# Substitutions in a nanobody against a DUF3168 protein

The target was the DUF3168 domain-containing protein of Thalassospira sp. MCCC 1A01428.

Target sequence: MVASIAVQAGLYGALTEALSCPVYEDVPVNATMPYVVFDNNLVLDADYISGAHERITFYLSVYSSYPGSLEAQTILGLIKQTLHQKRLALSAGVMEAMRVRRLTVSPDIEDETYIGSCTIEVMVQP

Starting nanobody, numbered sequentially: QVQLQESGGGLVQPGGSLRLSCAASGRTGSIPAASWFRQAPGKEREFVAVATEGNRYTFYADSVQGRFTVSRDDAKNTVYLQMNSLKPEDTAVYYCAIKQAVTPSYYERYWGQGTQVTVSS

Folding the sequences together gives this model.
Amino acid sequence: MVASIAVQAGLYGALTEALSCPVYEDVPVNATMPYVVFDNNLVLDADYISGAHERITFYLSVYSSYPGSLEAQTILGLIKQTLHQKRLALSAGVMEAMRVRRLTVSPDIEDETYIGSCTIEVMVQP
Amino acid sequence: QVQLQESGGGLVQPGGSLRLSCAASGRTGSIPAASWFRQAPGKEREFVAVATEGNRYTFYADSVQGRFTVSRDDAKNTVYLQMNSLKPEDTAVYYCAIKQAVTPSYYERYWGQGTQVTVSS
């Protein structure tokens, strides 16, 4: 639990530094697109495999009102470039691996918006 | 427009310390991120450290973790980098950078001119 907080803080800082759009943990009521948001995360205990480890999966969404998928794809690419196979210094715990996976972009049925999605899988030693 | 002025660079022996300062002046709005980068001769500029508003989140490149500390004084529009246990491989021009919200959905990055740090016997 403490490790997931430290990892999210590191991801937030890294993405805020790298991206030209806001990164939110809670989207403001009047947020304008584009933006990136942390949706949910999933923490799995991996102790039996390699000692005291946790596998944490963060779910991110990219919201874009640009006509077509290009802006969402570009932001997802920057997220991958920033995080994939990188190791972040954490305030608590030790990051052993990080992978950005499952990059997708889908149109929102109702509007001229595109929603990008990806997961960030992180292995930490608490 | 925003102007960034670094200071505090210089020549220092291995194991020594330096404190860099970066003052932001001109028209400043919200500054979501303030950061330090460095560029050694013949190398690409690399990230060193970032602090978000109010020092709420700080994080560092792996090569400097535990030795460098970034902080910001938002009342003075100044960002600092305390560099301890310096090594010859820390020799570089250090650049201050900020991200400033230009619109609610767009941040623009501004760079300082750089300050030289040389770690040498």

Every structure and binding outcome here was predicted by computation, and none was measured.

## Tyrosine 57 to aspartate, tyrosine 107 to phenylalanine

Put simply, these substitutions were predicted to make the nanobody hold the target less tightly. In the starting design, Tyr57 of CDR2 lay against target Ala9 and Tyr12 and hydrogen-bonded to Glu25. Tyr107 of CDR3 covered target Ser20, Cys21 and Pro22, pairing its backbone with that of Ser20. The mutant could not be placed reliably, and the loss could not be assigned to either substitution. The starting design remained the parent sequence.

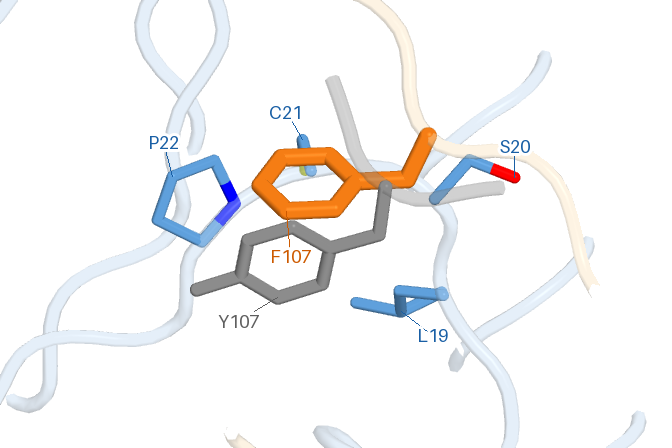
Tyrosine 107 to phenylalanine is overlaid on the parent's pose, with the old side chain gray, the new one orange and target Leu19 to Pro22 blue. In every panel, a dashed line is a polar contact in that particular model; the text follows the consensus of the predictions, so the two can differ.

## Lysine 99 to arginine, tyrosine 106 to leucine

For this CDR3 pair, the computed binding verdict was strongly favorable. Like the lysine before it, Arg99 rested on target Glu17 and hydrogen-bonded to the backbone of Glu17, Ala18 and Leu19. A helix ends there, and arginine's broad guanidinium group may suit its exposed carbonyls better. Leu106 only grazed target Ser20, against which the tyrosine had packed. This mutant alone could not separate the two effects, and both substitutions entered the parent sequence.

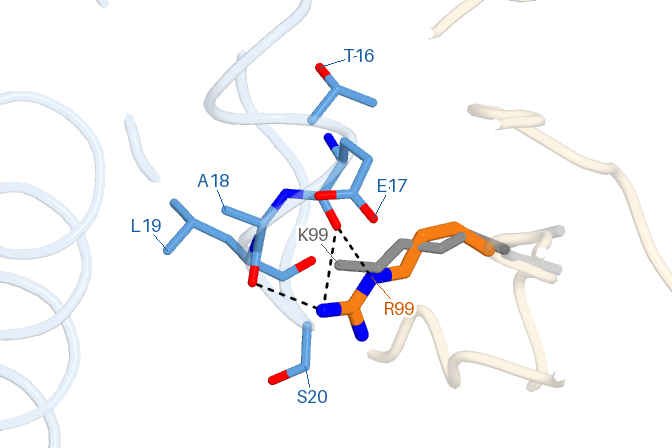
Lysine 99 to arginine is shown beside target Thr16 to Ser20.

## Tyrosine 57 to serine

With this substitution, binding was expected to increase relative to the parent sequence. The tyrosine's packing against target Ala9 and Tyr12 and its hydrogen bond to Glu25 gave way to a hydrogen bond from serine to the Ala9 backbone. Elsewhere, binder Phe47 came against target Glu17, and binder Arg99 against target Ser20. The smaller side chain may have let the nanobody settle more comfortably along the helix. Ser57 was carried forward.

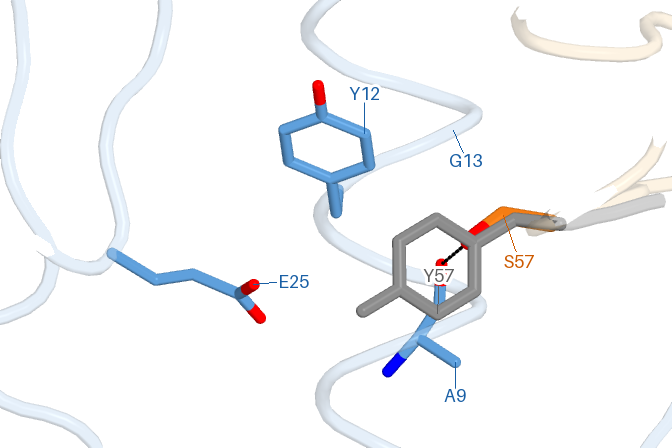
Tyrosine 57 to serine appears with target Ala9, Tyr12, Gly13 and Glu25.

## Serine 35 to methionine, serine 105 to tyrosine

The predicted binding call for these substitutions was a large loss. Ser35 of CDR1 had only brushed target Glu17, while Ser105 of CDR3 had touched target Thr32 and hydrogen-bonded to the Met33 backbone. No dependable pose emerged for the mutant. Both replacements were much larger than serine, so crowding at either site was plausible. Neither was kept.

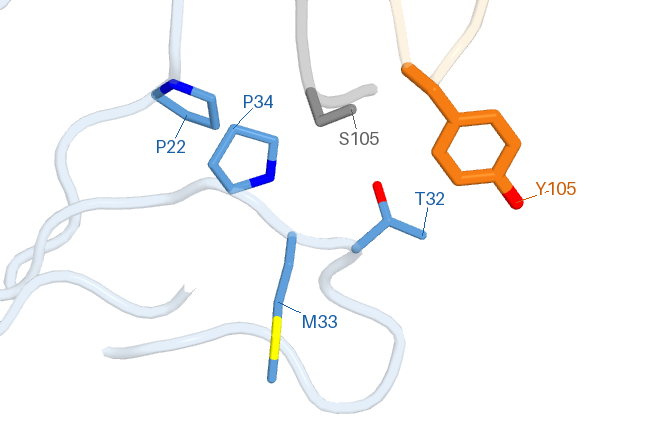
Serine 105 to tyrosine is laid onto the parent's pose near target Pro22, Thr32, Met33 and Pro34.

## Alanine 33 to glutamine, tyrosine 107 to isoleucine

For this mutant, the modelled interface bound far worse. Ala33 of CDR1 had sat against target Thr16 and Glu17, where glutamine may not have fitted. Branched isoleucine may also have been a poor replacement for the flat ring lying along target Ser20 to Pro22. The mutant's placement was too uncertain to test either idea, and the parent sequence stood.

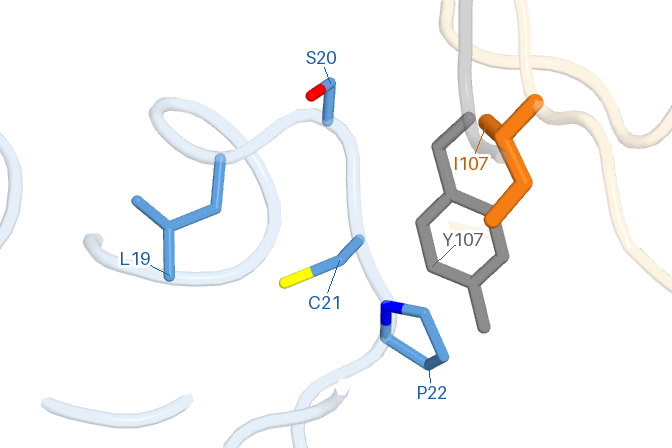
Tyrosine 107 to isoleucine is superimposed on the parent's pose beside target Leu19 to Pro22.

## Serine 57 to glutamine, arginine 99 to tyrosine

In short, this pair was predicted to loosen the nanobody's grip greatly. Both original residues had hydrogen-bonded to the target backbone, Ser57 at Ala9 and Arg99 from Glu17 to Leu19. Glutamine reaches farther than serine, and tyrosine lacks arginine's charge and multiple donors, so either could have disrupted those bonds. The mutant had no convincing pose and was set aside.

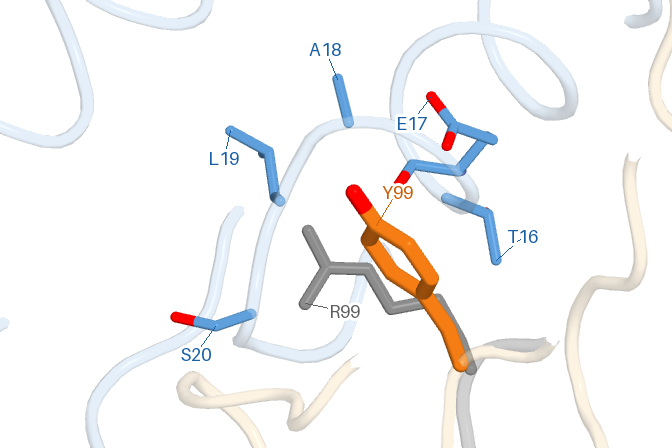
Arginine 99 to tyrosine is overlaid on the parent's pose with target Thr16 to Ser20.

## Proline 32 to leucine, phenylalanine 59 to leucine

On these two leucines, the computed binding verdict was strongly unfavorable. Pro32 of CDR1 had scarcely reached target Thr16, whereas Phe59 of CDR2 had leaned on target Ala14 and Leu88. The new contacts could not be established. Removing proline may have loosened CDR1, or leucine may have fitted poorly where the aromatic ring had been. The parent sequence was unchanged.

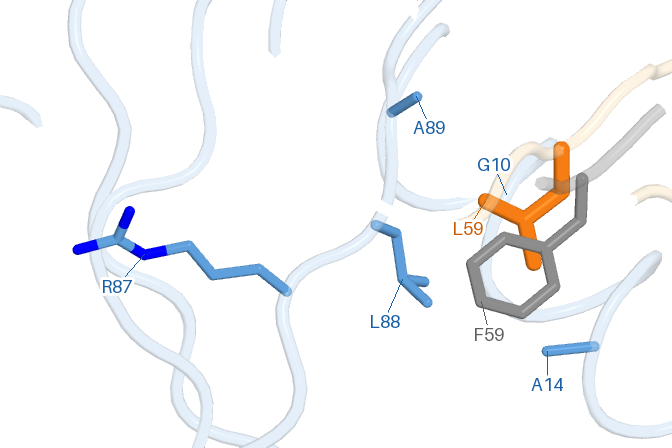
Phenylalanine 59 to leucine is shown among target Gly10, Ala14 and Arg87 to Ala89.

## Arginine 99 to lysine

Once lysine was restored, binding was expected to fall far below that of the parent sequence. Lys99 still packed against target Glu17, but its backbone hydrogen bonds went to Thr16, Glu17 and Leu19. Arginine's bond to target Ala18 and its contact with Ser20 were missing. This single substitution showed that positive charge alone was insufficient, and suggested that arginine had contributed to the earlier paired gain. Arg99 stayed.

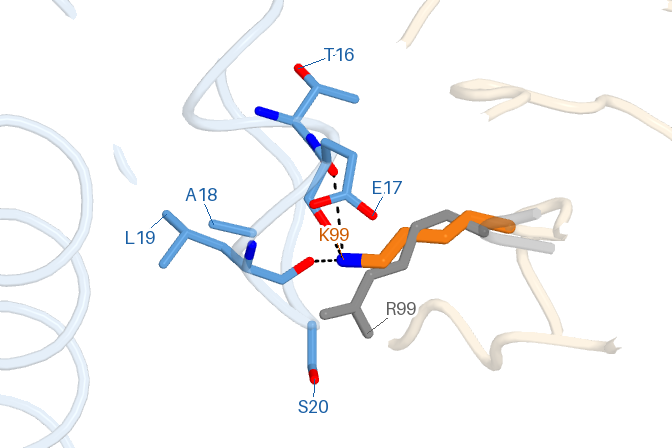
Arginine 99 to lysine appears against target Thr16 to Ser20.

## Arginine 99 to asparagine

The binding call for asparagine was a large predicted loss. Arginine had bridged the target backbone from Glu17 to Leu19, whereas this mutant found no reliable placement. Asparagine can donate hydrogen bonds, but it is short and neutral. Together with the lysine result, this suggested that the site favored reach, charge and a spread of donors in combination. The parent sequence was retained.

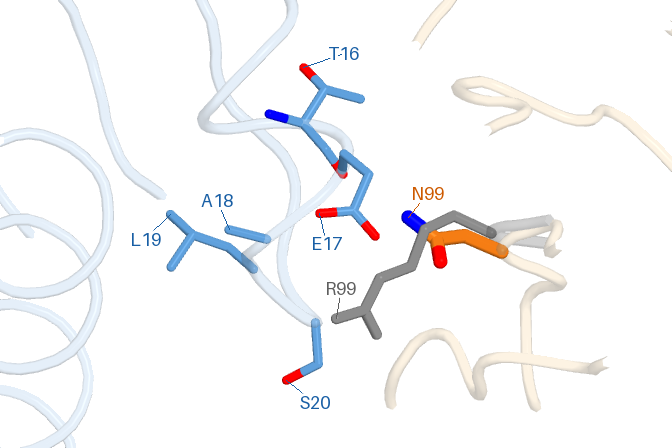
Arginine 99 to asparagine is laid onto the parent's pose beside target Thr16 to Ser20.

## Threonine 52 to valine

For this CDR2 mutant, the interface was predicted to bind much worse. Thr52 had rested on target Tyr12 and Thr16, while valine met Tyr12 and Gly13. Binder Ser35 gained a hydrogen bond to target Glu17, but binder Phe47 lost its contact with that residue, and binder Arg99 parted from target Ser20. Valine has a methyl in place of threonine's hydroxyl, and this small difference may have shifted the nanobody's seating. The contacts did not fully explain so large a loss. Thr52 was kept.

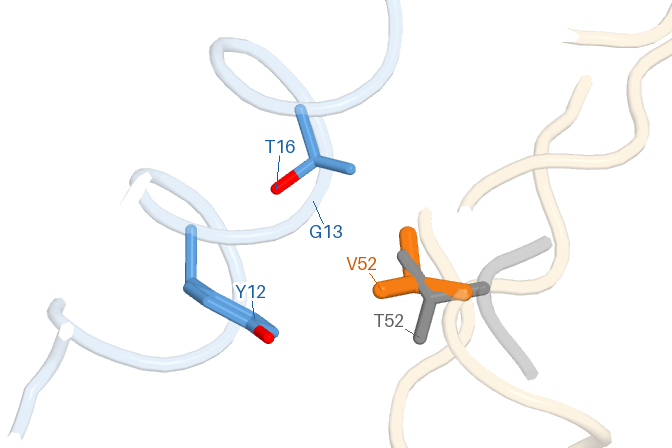
Threonine 52 to valine is shown with target Tyr12, Gly13 and Thr16.

## Tyrosine 107 to phenylalanine, arginine 109 to lysine

Put simply, these conservative substitutions made the modelled nanobody stick far less tightly. Arg109 of CDR3 had formed both a salt bridge with target Glu17 and a hydrogen bond to its backbone, a double role that lysine might struggle to fill. Phenylalanine preserved the ring that had covered target Ser20 to Pro22 but lacked the hydroxyl. Without a trustworthy pose, the cause remained open, and neither substitution was adopted.

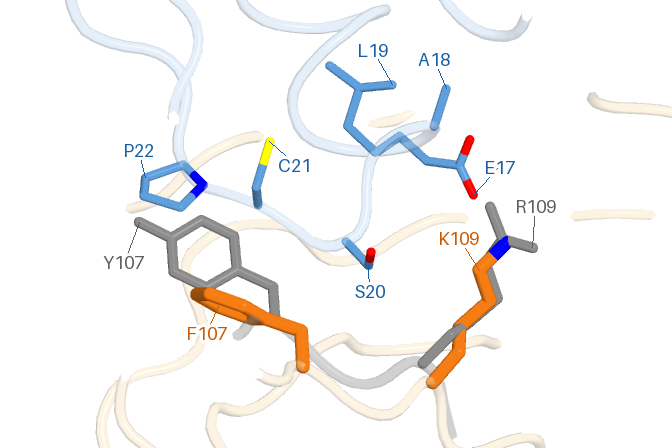
Tyrosine 107 to phenylalanine and arginine 109 to lysine are overlaid on the parent's pose along target Glu17 to Pro22.

## Phenylalanine 59 to alanine, glutamine 100 to valine

For this pair, the predicted binding verdict was favorable. Phe59 had contacted target Ala14 and Leu88, whereas Ala59 met Gly10. Binder Val50 now reached target Gly13, framework Tyr60 made a backbone-to-backbone hydrogen bond with target Ala89, and framework Asp62 lay against target Arg87. In exchange, binder Phe47 and Arg99 lost their respective contacts with target Glu17 and Ser20.

Removing the ring may have let the neighboring strand approach the target. Neither glutamine nor valine at CDR3 position 100 made a steady contact, although an indirect contribution remained possible. Both substitutions joined the parent sequence.

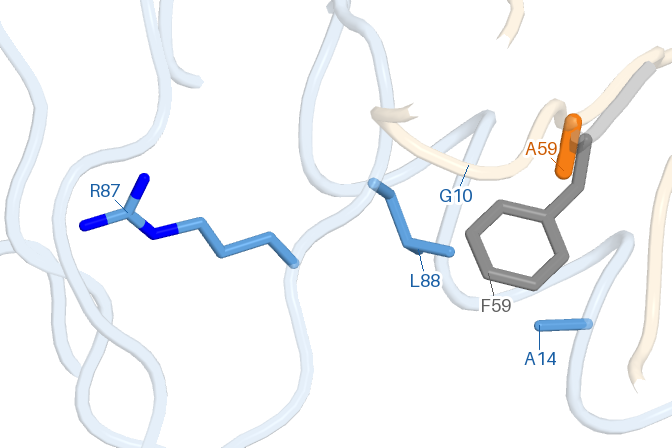
Phenylalanine 59 to alanine appears among target Gly10, Ala14, Arg87 and Leu88.

## Serine 105 to proline, tyrosine 107 to phenylalanine

With these substitutions in place, binding was expected to drop sharply relative to the parent sequence. Proline has neither a hydroxyl nor a backbone NH and restricts loop shape, so it may have broken the hydrogen bond from binder Ser105 to target Met33. The mutant's pose was unresolved. Phe107 had again accompanied a loss, but always with another substitution, so the value of the tyrosine hydroxyl was unknown. The pair was discarded.

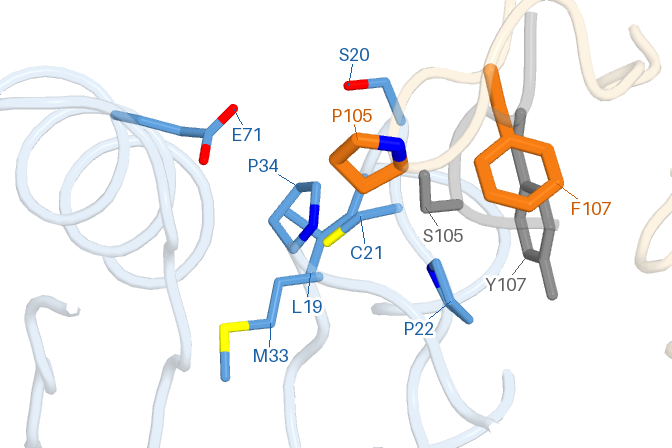
Serine 105 to proline and tyrosine 107 to phenylalanine are laid onto the parent's pose near target Leu19 to Pro22, Met33 and Pro34.

## Serine 35 to tyrosine, serine 105 to phenylalanine

The computed binding call for these aromatic substitutions was a heavy loss. Binder Ser35 had lain just within reach of target Glu17, and binder Ser105 against target Thr32 and Met33. No credible complex was obtained. As with the earlier replacement of both serines, at least one site seemed intolerant of bulk or dependent on serine's hydroxyl. Both serines remained.

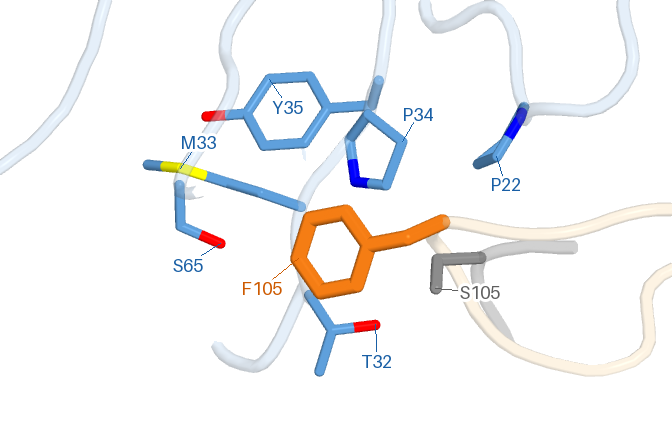
Serine 105 to phenylalanine is superimposed on the parent's pose near target Pro22, Thr32 to Tyr35 and Ser65.

## Proline 32 to lysine, valine 50 to tyrosine

For this mutant, predicted binding at the interface was far worse. Val50 of CDR2 had fitted against target Gly13 and Glu17, close to the helix, where a tyrosine ring might not find room. Binder Pro32 had only skimmed target Thr16 but may have supported its own loop. The mutant could not be positioned with confidence, and the parent sequence stood.

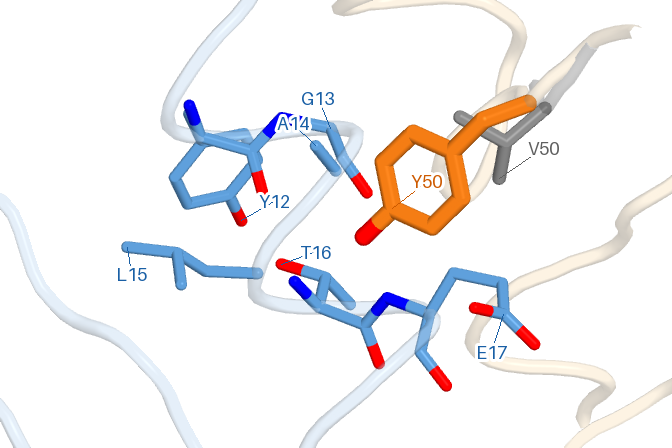
Valine 50 to tyrosine is overlaid on the parent's pose against target Tyr12 to Glu17.

## Arginine 99 to isoleucine, leucine 106 to tyrosine

In plain terms, this pair was predicted to make the nanobody hold much less tightly. Isoleucine's side chain could supply none of arginine's hydrogen bonds to target Glu17, Ala18 and Leu19. Tyr106 merely restored the starting residue near target Ser20, which made position 99 the likelier cause, though this was not isolated. The mutant lacked a reliable pose and was not carried forward.

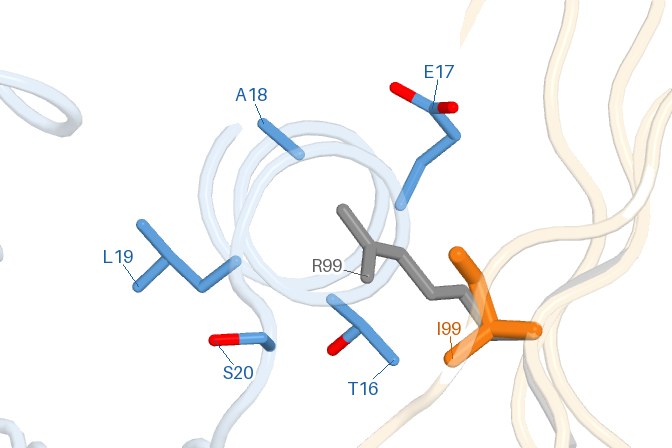
Arginine 99 to isoleucine is laid onto the parent's pose with target Thr16 to Ser20.

## The final design and the target's preferences

The best design combined tyrosine 57 to serine, phenylalanine 59 to alanine, lysine 99 to arginine, glutamine 100 to valine and tyrosine 106 to leucine. It was predicted to bind far better than the starting nanobody, with a confidently modelled interface.

Final sequence: QVQLQESGGGLVQPGGSLRLSCAASGRTGSIPAASWFRQAPGKEREFVAVATEGNRSTAYADSVQGRFTVSRDDAKNTVYLQMNSLKPEDTAVYYCAIRVAVTPSLYERYWGQGTQVTVSS

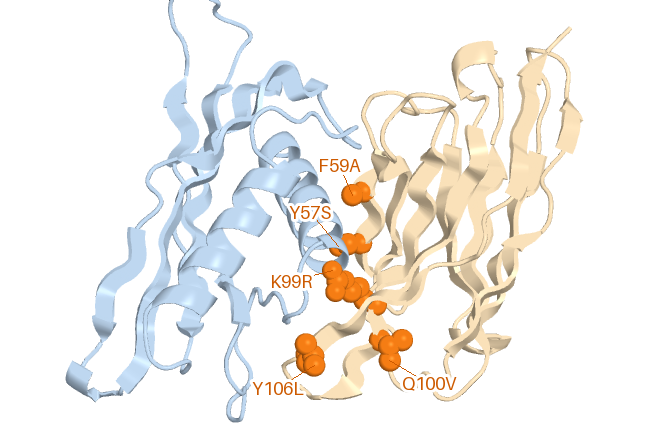
The final complex shows the target in pale blue and the binder in pale orange, with side chains that differ from the start as orange spheres.

The predictions favored a binder organized around target Glu17 and the end of its helix. Binder Arg99 and Arg109 hydrogen-bonded to the backbone there, and Arg109 added a salt bridge. Binder Ala33, Phe37, Val50 and Thr52 packed along the helix, while aromatic Tyr107 and small, polar Ser105 held the target loops at Ser20 and Met33.

Small side chains were favored at binder positions 57 and 59. In the final model, Ser57 rested on target Tyr12 and Ala59 on target Gly10. Beside them, binder Arg56 formed a salt bridge with target Glu25, and binder Tyr60 paired with the backbone of target Ala89.

The clearest substitutions to avoid, each predicted to weaken binding greatly on its own, were arginine 99 to lysine or asparagine and threonine 52 to valine. On the less direct evidence of paired substitutions, the predictions also disfavored added bulk at binder positions 33, 35, 50 and 105, and replacement of binder Pro32, Tyr107 or Arg109.